The surface that the binder covered on glutamyl-tRNA amidotransferase from Pseudomonas syringae was built from helices, neighboring strands and loops, with aromatic and aliphatic patches set among serines and glutamines. All structures and effects on binding described here were computed, so they are plausible guesses rather than measurements.

The target sequence, possibly one domain of the protein, was: MERRKVPASSIAKYKNKLPDQLLKYWADHGWTGYADGLFWTVNPQDYESIISNWIPNTELDQTEKYHVIARGAFGVLYVWGEKGGHCLNISSYAGRYYSFANPFTGEKLGLGAQVFFSSLNPAYNDLSDLFKPALEKLGPLKSDEMYGFVPALALGGPMELKNLQKVKAIEHLYPRHKPHLAKNEDGV

The starting design, a minibinder of 68 residues, was: MSKEILIKLFQLKQELVKKLLAADSKAESDKIFADFLKKKFKVIKSGNPTLEITDENLEEYIMEKAIQ

Predicted complex (target, then binder):
Amino acid sequence: MERRKVPASSIAKYKNKLPDQLLKYWADHGWTGYADGLFWTVNPQDYESIISNWIPNTELDQTEKYHVIARGAFGVLYVWGEKGGHCLNISSYAGRYYSFANPFTGEKLGLGAQVFFSSLNPAYNDLSDLFKPALEKLGPLKSDEMYGFVPALALGGPMELKNLQKVKAIEHLYPRHKPHLAKNEDGV
Amino acid sequence: MSKEILIKLFQLKQELVKKLLAADSKAESDKIFADFLKKKFKVIKSGNPTLEITDENLEEYIMEKAIQ
């Protein structure tokens, strides 16, 4: 599995923006893929433009800054609010993003990071059981790749293995249409 | 993954959250996490009985401890 060393400059950039527990994880493990590339920790700096295209001038943007801390193989983005912790997900292939409450805030933000990683469910990132077939057909993902639908689902492409390609993640994560907020109830 | 397994995992997460919000120390939180991860692994294995323990499954557990 590809593992990238996190530079000291990146740890410094996110000090006081992300919890020390997450930054220690970066220092100890790097940015890497898990479960054969089903889930990836990422450099949030690479996703700043993507965030600004998904939630520009929204109610969410007015209350705090947001950072992508992780990505699934099919382009689910896990988003960390500086105040709210893990409180937002983007389902890029669906054209939707979801906001939800997180009880681990303030002094408990670090505990929230531990909950985030310990409670990961492989099903959250496996789209209709397509991951294993995609891995077999298309091969393993690198840290800058994802399995993307070409043509996109929003353009009428089918949600099927034959419509998947290995693509550069950053190029495919921008919204195709105006993003749609779908709110979830409280709970982590 | 079956609906039954997903419900069990969700219930385990809700239990984890409740216990952690009530915990008063790092040592208490560490024990709560360790217990949760054991239960989570058993639930996942019950839904996939051919699942073997791999470096990735073990690494996920160790990763959570290392963040602490």

The binder's first helix laid Val17, Leu20 and Leu21 against target Phe104. Its second set Phe33, Phe36 and Leu37 around target Ser118, with Lys40 hydrogen bonding to the target backbone. Near its C terminus, Met63 and Ile67 met target Tyr34 and Phe117, respectively. Each step mutated the best design so far, the reference, and was judged against it.

Step 1, Pro49Ala, gave a predicted gain and became the reference. Neither residue at this binder loop position held a steady contact with the target, but the pose shifted. In the third helix, binder Glu59 now lay against target Tyr25 and hydrogen bonded to Gln114, while binder Ile62 reached target Ser118. Removing the proline may have let that helix settle differently.

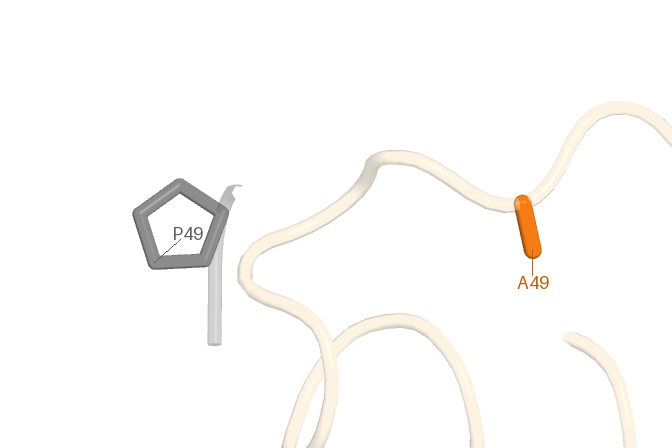
Pro49Ala, with the old binder laid onto the new pose; close-ups show old side chains in gray, new ones in orange and target residues in blue, though none is near enough here. The close-ups each come from a single predicted structure, whose polar contacts are dashed; some don't hold up in repeat predictions, and the text doesn't count them.

With Leu37Met in step 2, computed binding went down. Both side chains rested on target Ser118 from the second helix, yet binder Glu59 lost target Tyr25 and Gln114. The cost seemed to arise indirectly, along the third helix.

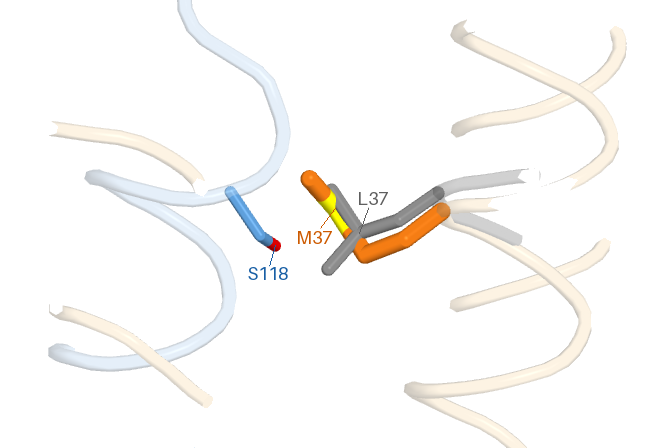
Leu37Met beside target Ser118.

Step 3 combined Ser29Tyr, Phe33His and Glu64Gln, for a large predicted loss. In the reference, binder Ser29 grazed target Leu111, Phe33 covered target Leu111, Gln114, Val115 and Ser118, and Glu64 hydrogen bonded to target His29. The variant could not be placed reliably. A polar histidine on that partly greasy patch, or a bulky tyrosine beside it, might have been responsible.

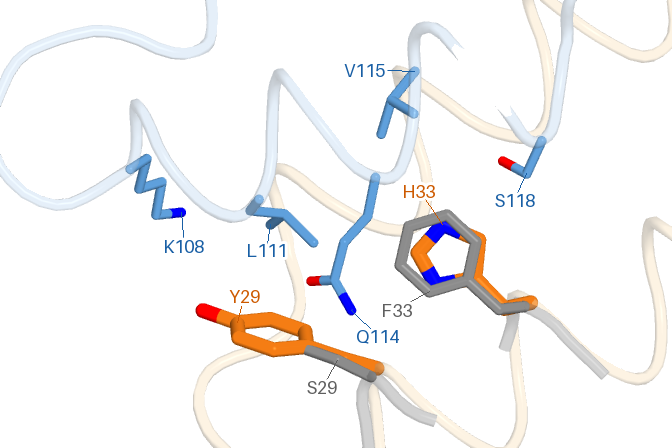
Phe33His and Ser29Tyr with target Lys108, Leu111, Gln114, Val115 and Ser118.

Met1Arg and Val17Ala, in step 4, lowered predicted affinity. The binder's terminal methionine had leaned on target Asn121 and Ala123, whereas arginine only brushed Asp129. Binder Ala17 still touched target Phe104, though with less nonpolar surface to offer. Either mutation could have contributed.

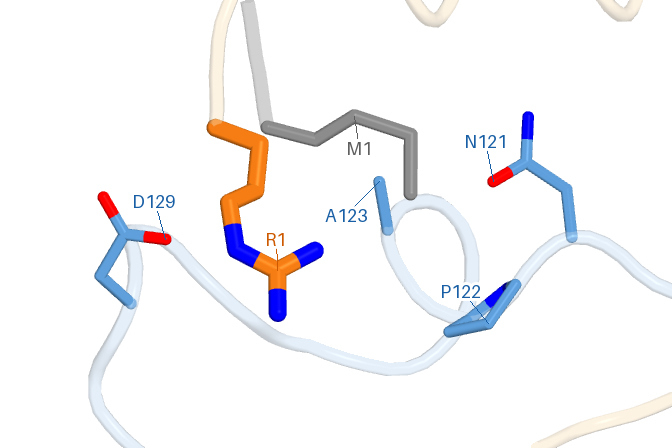
Met1Arg near target Asn121, Pro122, Ala123 and Asp129.

Step 5, Ser29Lys with Glu59Asp, was computed to be strongly unfavorable. Binder Lys29 made fuller contact with target Leu111, and the pose moved. Binder Glu59 had hydrogen bonded to target Gln21, Tyr25 and Gln114, but Asp59 found no lasting partner in this pose. The pairing left open which mutation had displaced the binder.

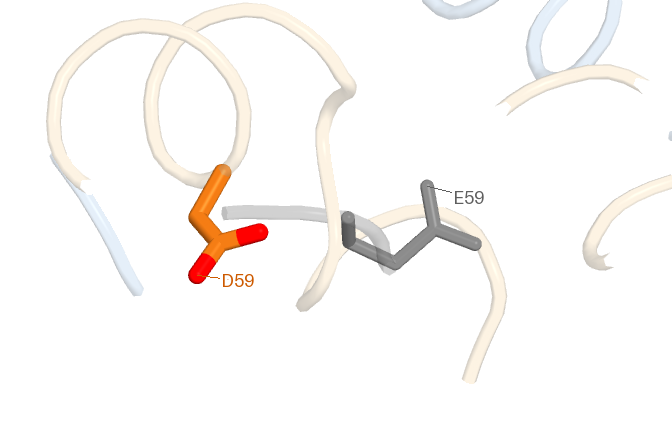
Glu59Asp, with the old binder laid onto the new pose and no target residue close enough to draw.

Glu64Gln alone, in step 6, left computed binding essentially unchanged. Glutamine kept the hydrogen bond from the third helix to target His29, so that bond apparently needed no charge. This pointed to the second-helix mutations as the likelier trouble in step 3. The reference retained Glu64.

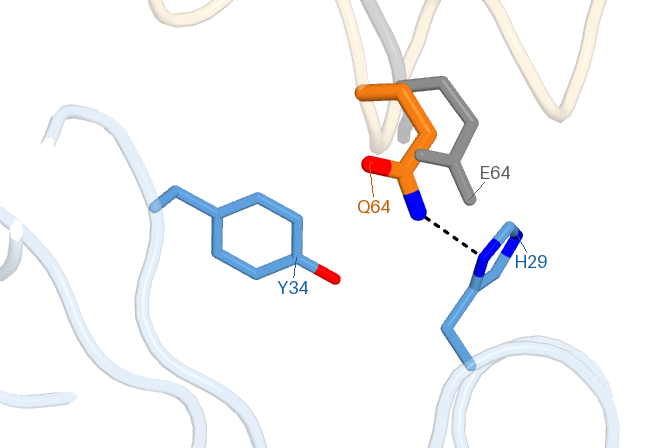
Glu64Gln with target His29 and Tyr34.

Step 7 brought Lys19Asn, Lys42Glu and Glu59Asp, and predicted affinity was higher, so all three were carried forward. Binder positions 19 and 42 had no stable target contact before or after. This time Asp59 kept the hydrogen bonds to target Gln21, Tyr25 and Gln114 and added a salt bridge to target Lys24. The shorter acid could evidently fit, which cast suspicion on Ser29Lys in step 5. The salt bridge was an attractive explanation for the gain, but could not be separated from the binder's more negative overall charge.

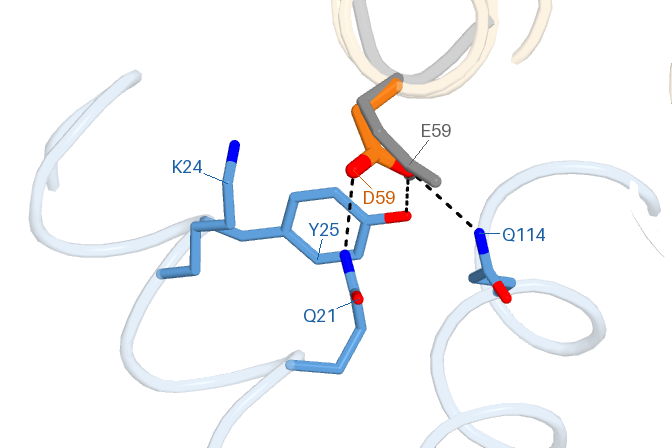
Glu59Asp among target Gln21, Lys24, Tyr25 and Gln114.

After Met1Ser, Lys3Glu and Lys13Tyr in step 8, computed binding fell sharply. Binder residue 1 lost its contact with target Pro122, residue 3 remained unengaged, and Tyr13 sat on target Ser119 as the lysine had. The binder shifted, and its Asp59 lost the bonds to target Gln21 and Tyr25. A rigid ring in the first helix may have been harder to accommodate than a flexible chain.

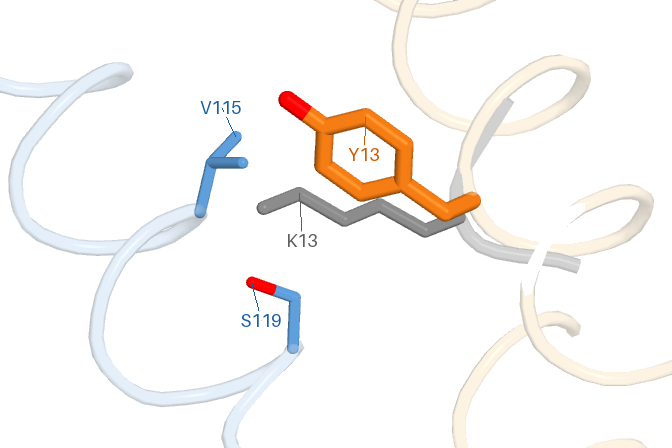
Lys13Tyr beside target Val115 and Ser119.

Step 9, Leu20Ile plus Met63Lys, was far inferior by the score. Binder Ile20 touched target Leu111 and Val115 as well as Phe104. However, binder Met63 had nestled among target Tyr25, His29 and Phe117, and lysine abandoned those rings as the pose changed. A charged tip probably suited that site poorly, although the isoleucine could also have moved the binder.

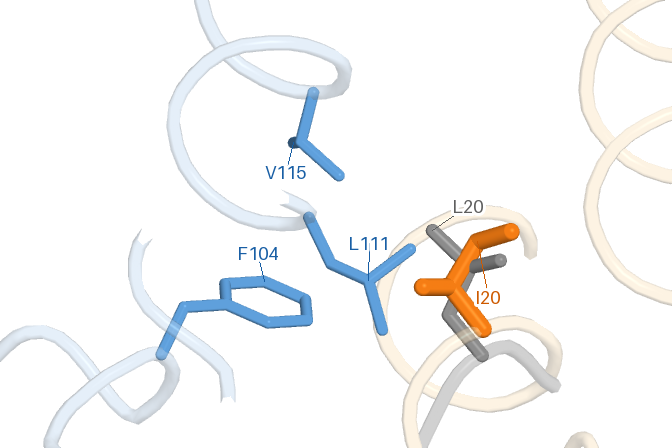
Leu20Ile with target Phe104, Leu111 and Val115.

Leu9Asn, Ile62Val and Ile67Met produced a large predicted loss in step 10. Binder residue 9 remained at the fringe, near target Asn121. Val62 traded target Gln114 for Tyr25, while Met67 kept target Tyr34, Phe39 and Leu120 but lost Phe117. The fit of the C-terminal region may have suffered, or the asparagine may have destabilized the first helix.

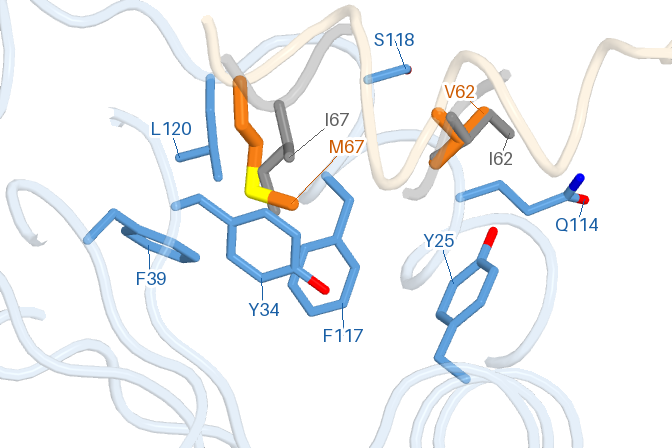
Ile67Met and Ile62Val with target Tyr25, Tyr34, Phe39, Gln114, Phe117, Ser118 and Leu120.

In step 11, Glu64Gly and Ile67Leu made predicted affinity much lower. Glycine gave up a salt bridge to target Arg3 and the hydrogen bond to His29, and it generally weakens helices. Binder Leu67, like methionine before it, missed target Phe117, hinting that isoleucine's shape mattered, though neither replacement was tested alone.

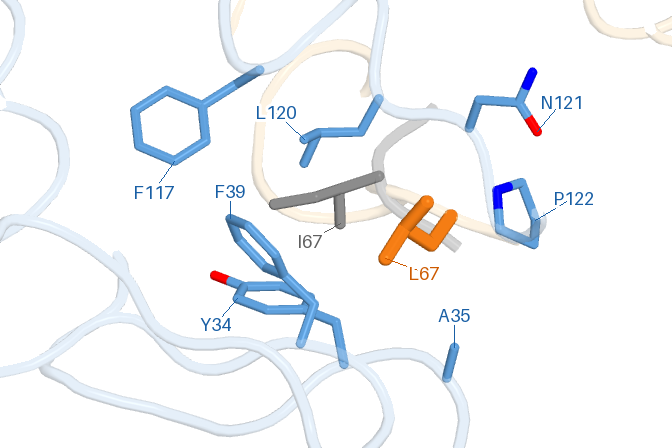
Ile67Leu amid target Tyr34, Phe39, Phe117 and Leu120.

Step 12 introduced Lys13Gln, Phe36Gly and Met63Phe, which together were computed to be highly unfavorable. Binder Gln13 added a hydrogen bond to target Ser118, and Phe63 added contact with target Tyr34. Gly36, however, lost the packing on target Ser118 and Ser119, binder Phe33 came off target Leu111 and Val115, and Lys40 released the backbone of target Leu120. Removing the ring at 36 most plausibly loosened the whole second helix.

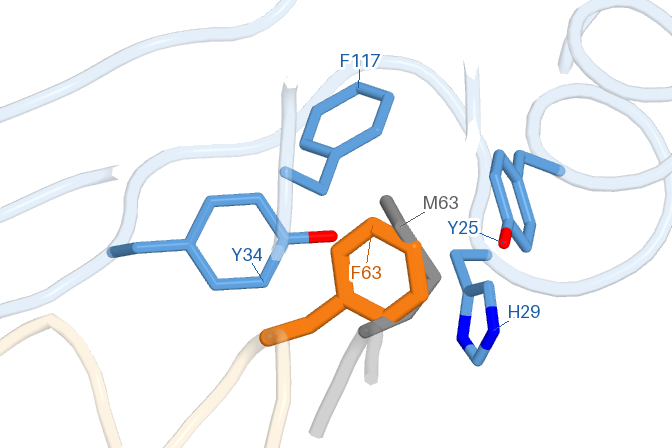
Met63Phe among target Tyr25, His29, Tyr34 and Phe117.

Leu20Ile returned with Gln68Lys in step 13, and computed binding dropped steeply. Binder Ile20 again picked up target Leu111, while the terminal lysine lost glutamine's hold on target Tyr34 and the backbone of Ala35. As in step 9, the pose shifted, binder Phe33 left target Leu111, and Asp59 lost its bonds to target Gln21 and Tyr25. That repetition suggested, without proving it, that isoleucine's branching near the backbone disturbed the binder's seating.

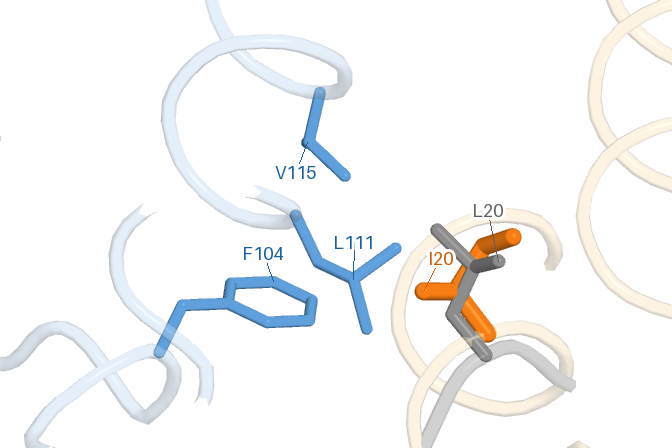
Leu20Ile against target Phe104, Leu111 and Val115.

Step 14 paired Leu20Gln with Lys40Tyr, and the predicted loss was large. No trustworthy pose emerged. Binder Leu20 had offered a nonpolar surface to target Phe104, and Lys40 had bonded to the backbone of target Ser118 and Leu120. Glutamine would be a poor substitute in the first role, as would tyrosine in the second.

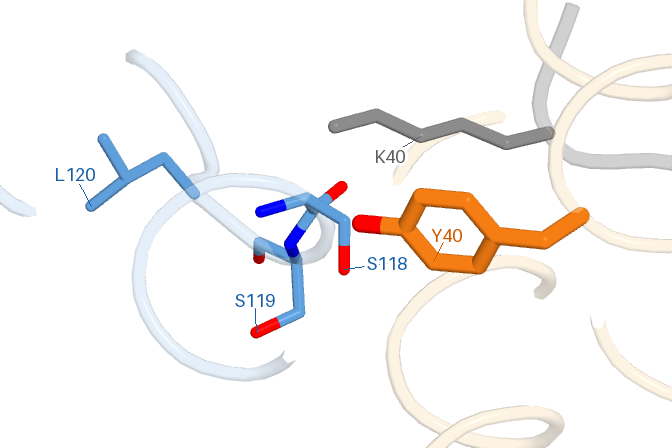
Lys40Tyr, laid onto the earlier pose, with target Ser118, Ser119 and Leu120.

Lys40Leu and Asp59Glu, in step 15, were far inferior by the score, again without a reliable placement. Leucine's side chain could not donate hydrogen bonds to the target backbone. Since binder Glu59 had engaged target Gln21, Tyr25 and Gln114 in an earlier reference, losing Lys40 seemed the likelier cause, though the salt bridge to target Lys24 was also at stake.

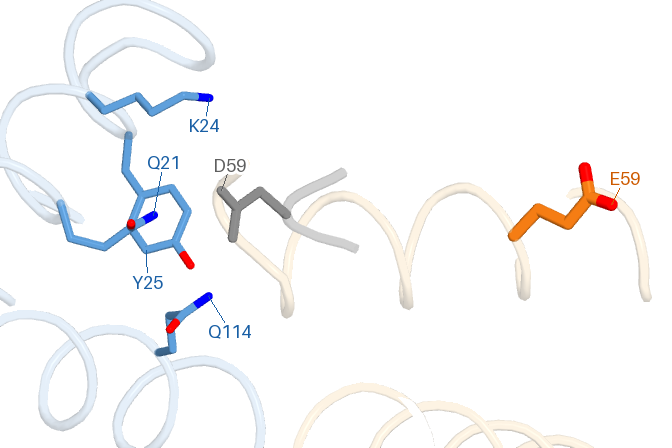
Asp59Glu, laid onto the earlier pose, with target Gln21, Lys24, Tyr25 and Gln114.

Step 16, Val17Thr, made no appreciable difference to predicted affinity and was not kept. Threonine, nearly the same shape as valine, preserved the first helix's contact with target Phe104, and its hydroxyl appeared to be tolerated.

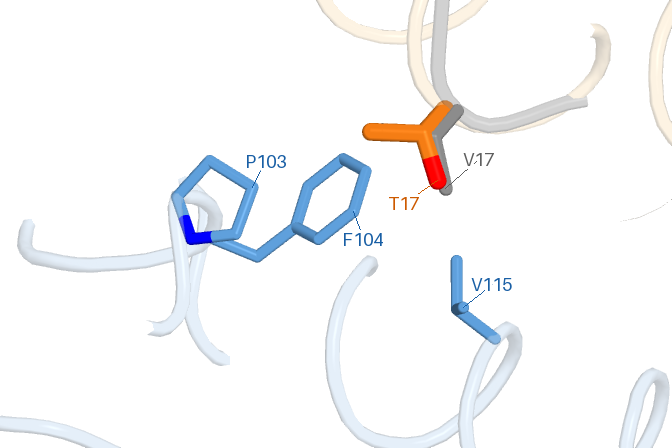
Val17Thr beside target Pro103, Phe104 and Val115.

With Glu60Ala in step 17, computed binding went down markedly. Either residue only skimmed target His29, but binder Glu64, a helical turn away, lost its salt bridge to target Arg3 and its bond to His29, and binder Ile62 left target Gln114. Glu60 may have helped position its neighbors, although its own contacts did not explain so large an effect.

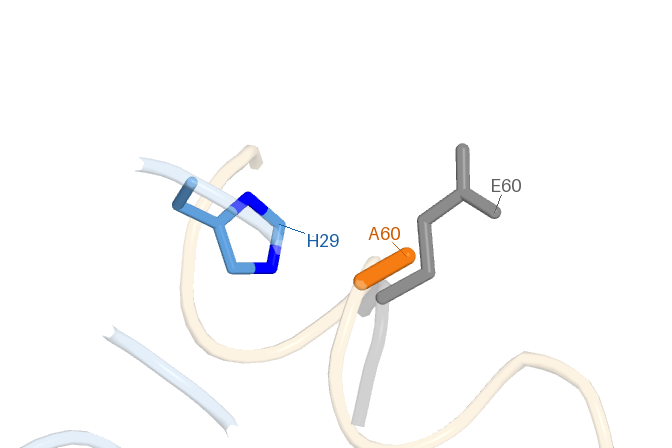
Glu60Ala near target His29.

Step 18 combined Phe33Leu with Gly47Pro, and computed binding went up, making this the reference. Binder Leu33 kept target Gln114 but no longer reached Leu111 or Val115, and loop residue 47 stayed out of the interface. The contacts did not account for the gain. Proline may have stiffened the loop, or leucine may have suited the second helix better.

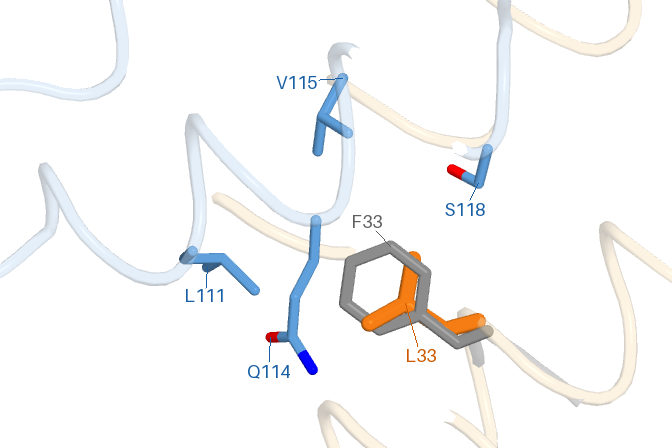
Phe33Leu with target Leu111, Gln114, Val115 and Ser118.

That design was the best overall, with a confidently modelled interface and predicted affinity far above that of the start. It carried Lys19Asn, Phe33Leu, Lys42Glu, Gly47Pro, Pro49Ala and Glu59Asp.

Its sequence was: MSKEILIKLFQLKQELVKNLLAADSKAESDKILADFLKKKFEVIKSPNATLEITDENLDEYIMEKAIQ

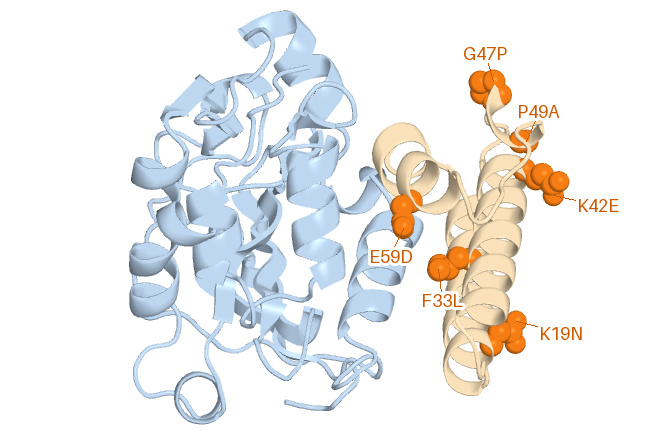
The whole final complex, with the target in pale blue, the binder in pale orange and side chains that differ from the start as orange spheres.

Taken together, the predictions favored a binder that engaged this target with all three helices. In the first, they favored leucines at 20 and 21 against target Phe104, with valine or threonine at 17. In the second, they favored Phe36 and Leu37 over target Ser118, a hydrophobic residue such as leucine at 33, and Lys40 as a donor to the target backbone. In the third, they favored an acid at 59 facing target Gln21, Tyr25 and Gln114, glutamate at 60, and glutamate or glutamine at 64 for target His29. Binder Ile62, Met63 and, just beyond the helix, Ile67 supplied nonpolar surface for the target's aromatic cluster.

The predictions disfavored methionine at binder position 37 and alanine at 60. Less certainly, because the mutations came in groups, they disfavored replacing Lys40 or Ile67, glycine at 36 or 64, isoleucine or glutamine at 20, lysine at 63, and large residues at 29. New local contacts did not ensure a predicted gain, and variants that broke the hydrogen bonds of binder residue 59 consistently had lower predicted affinity.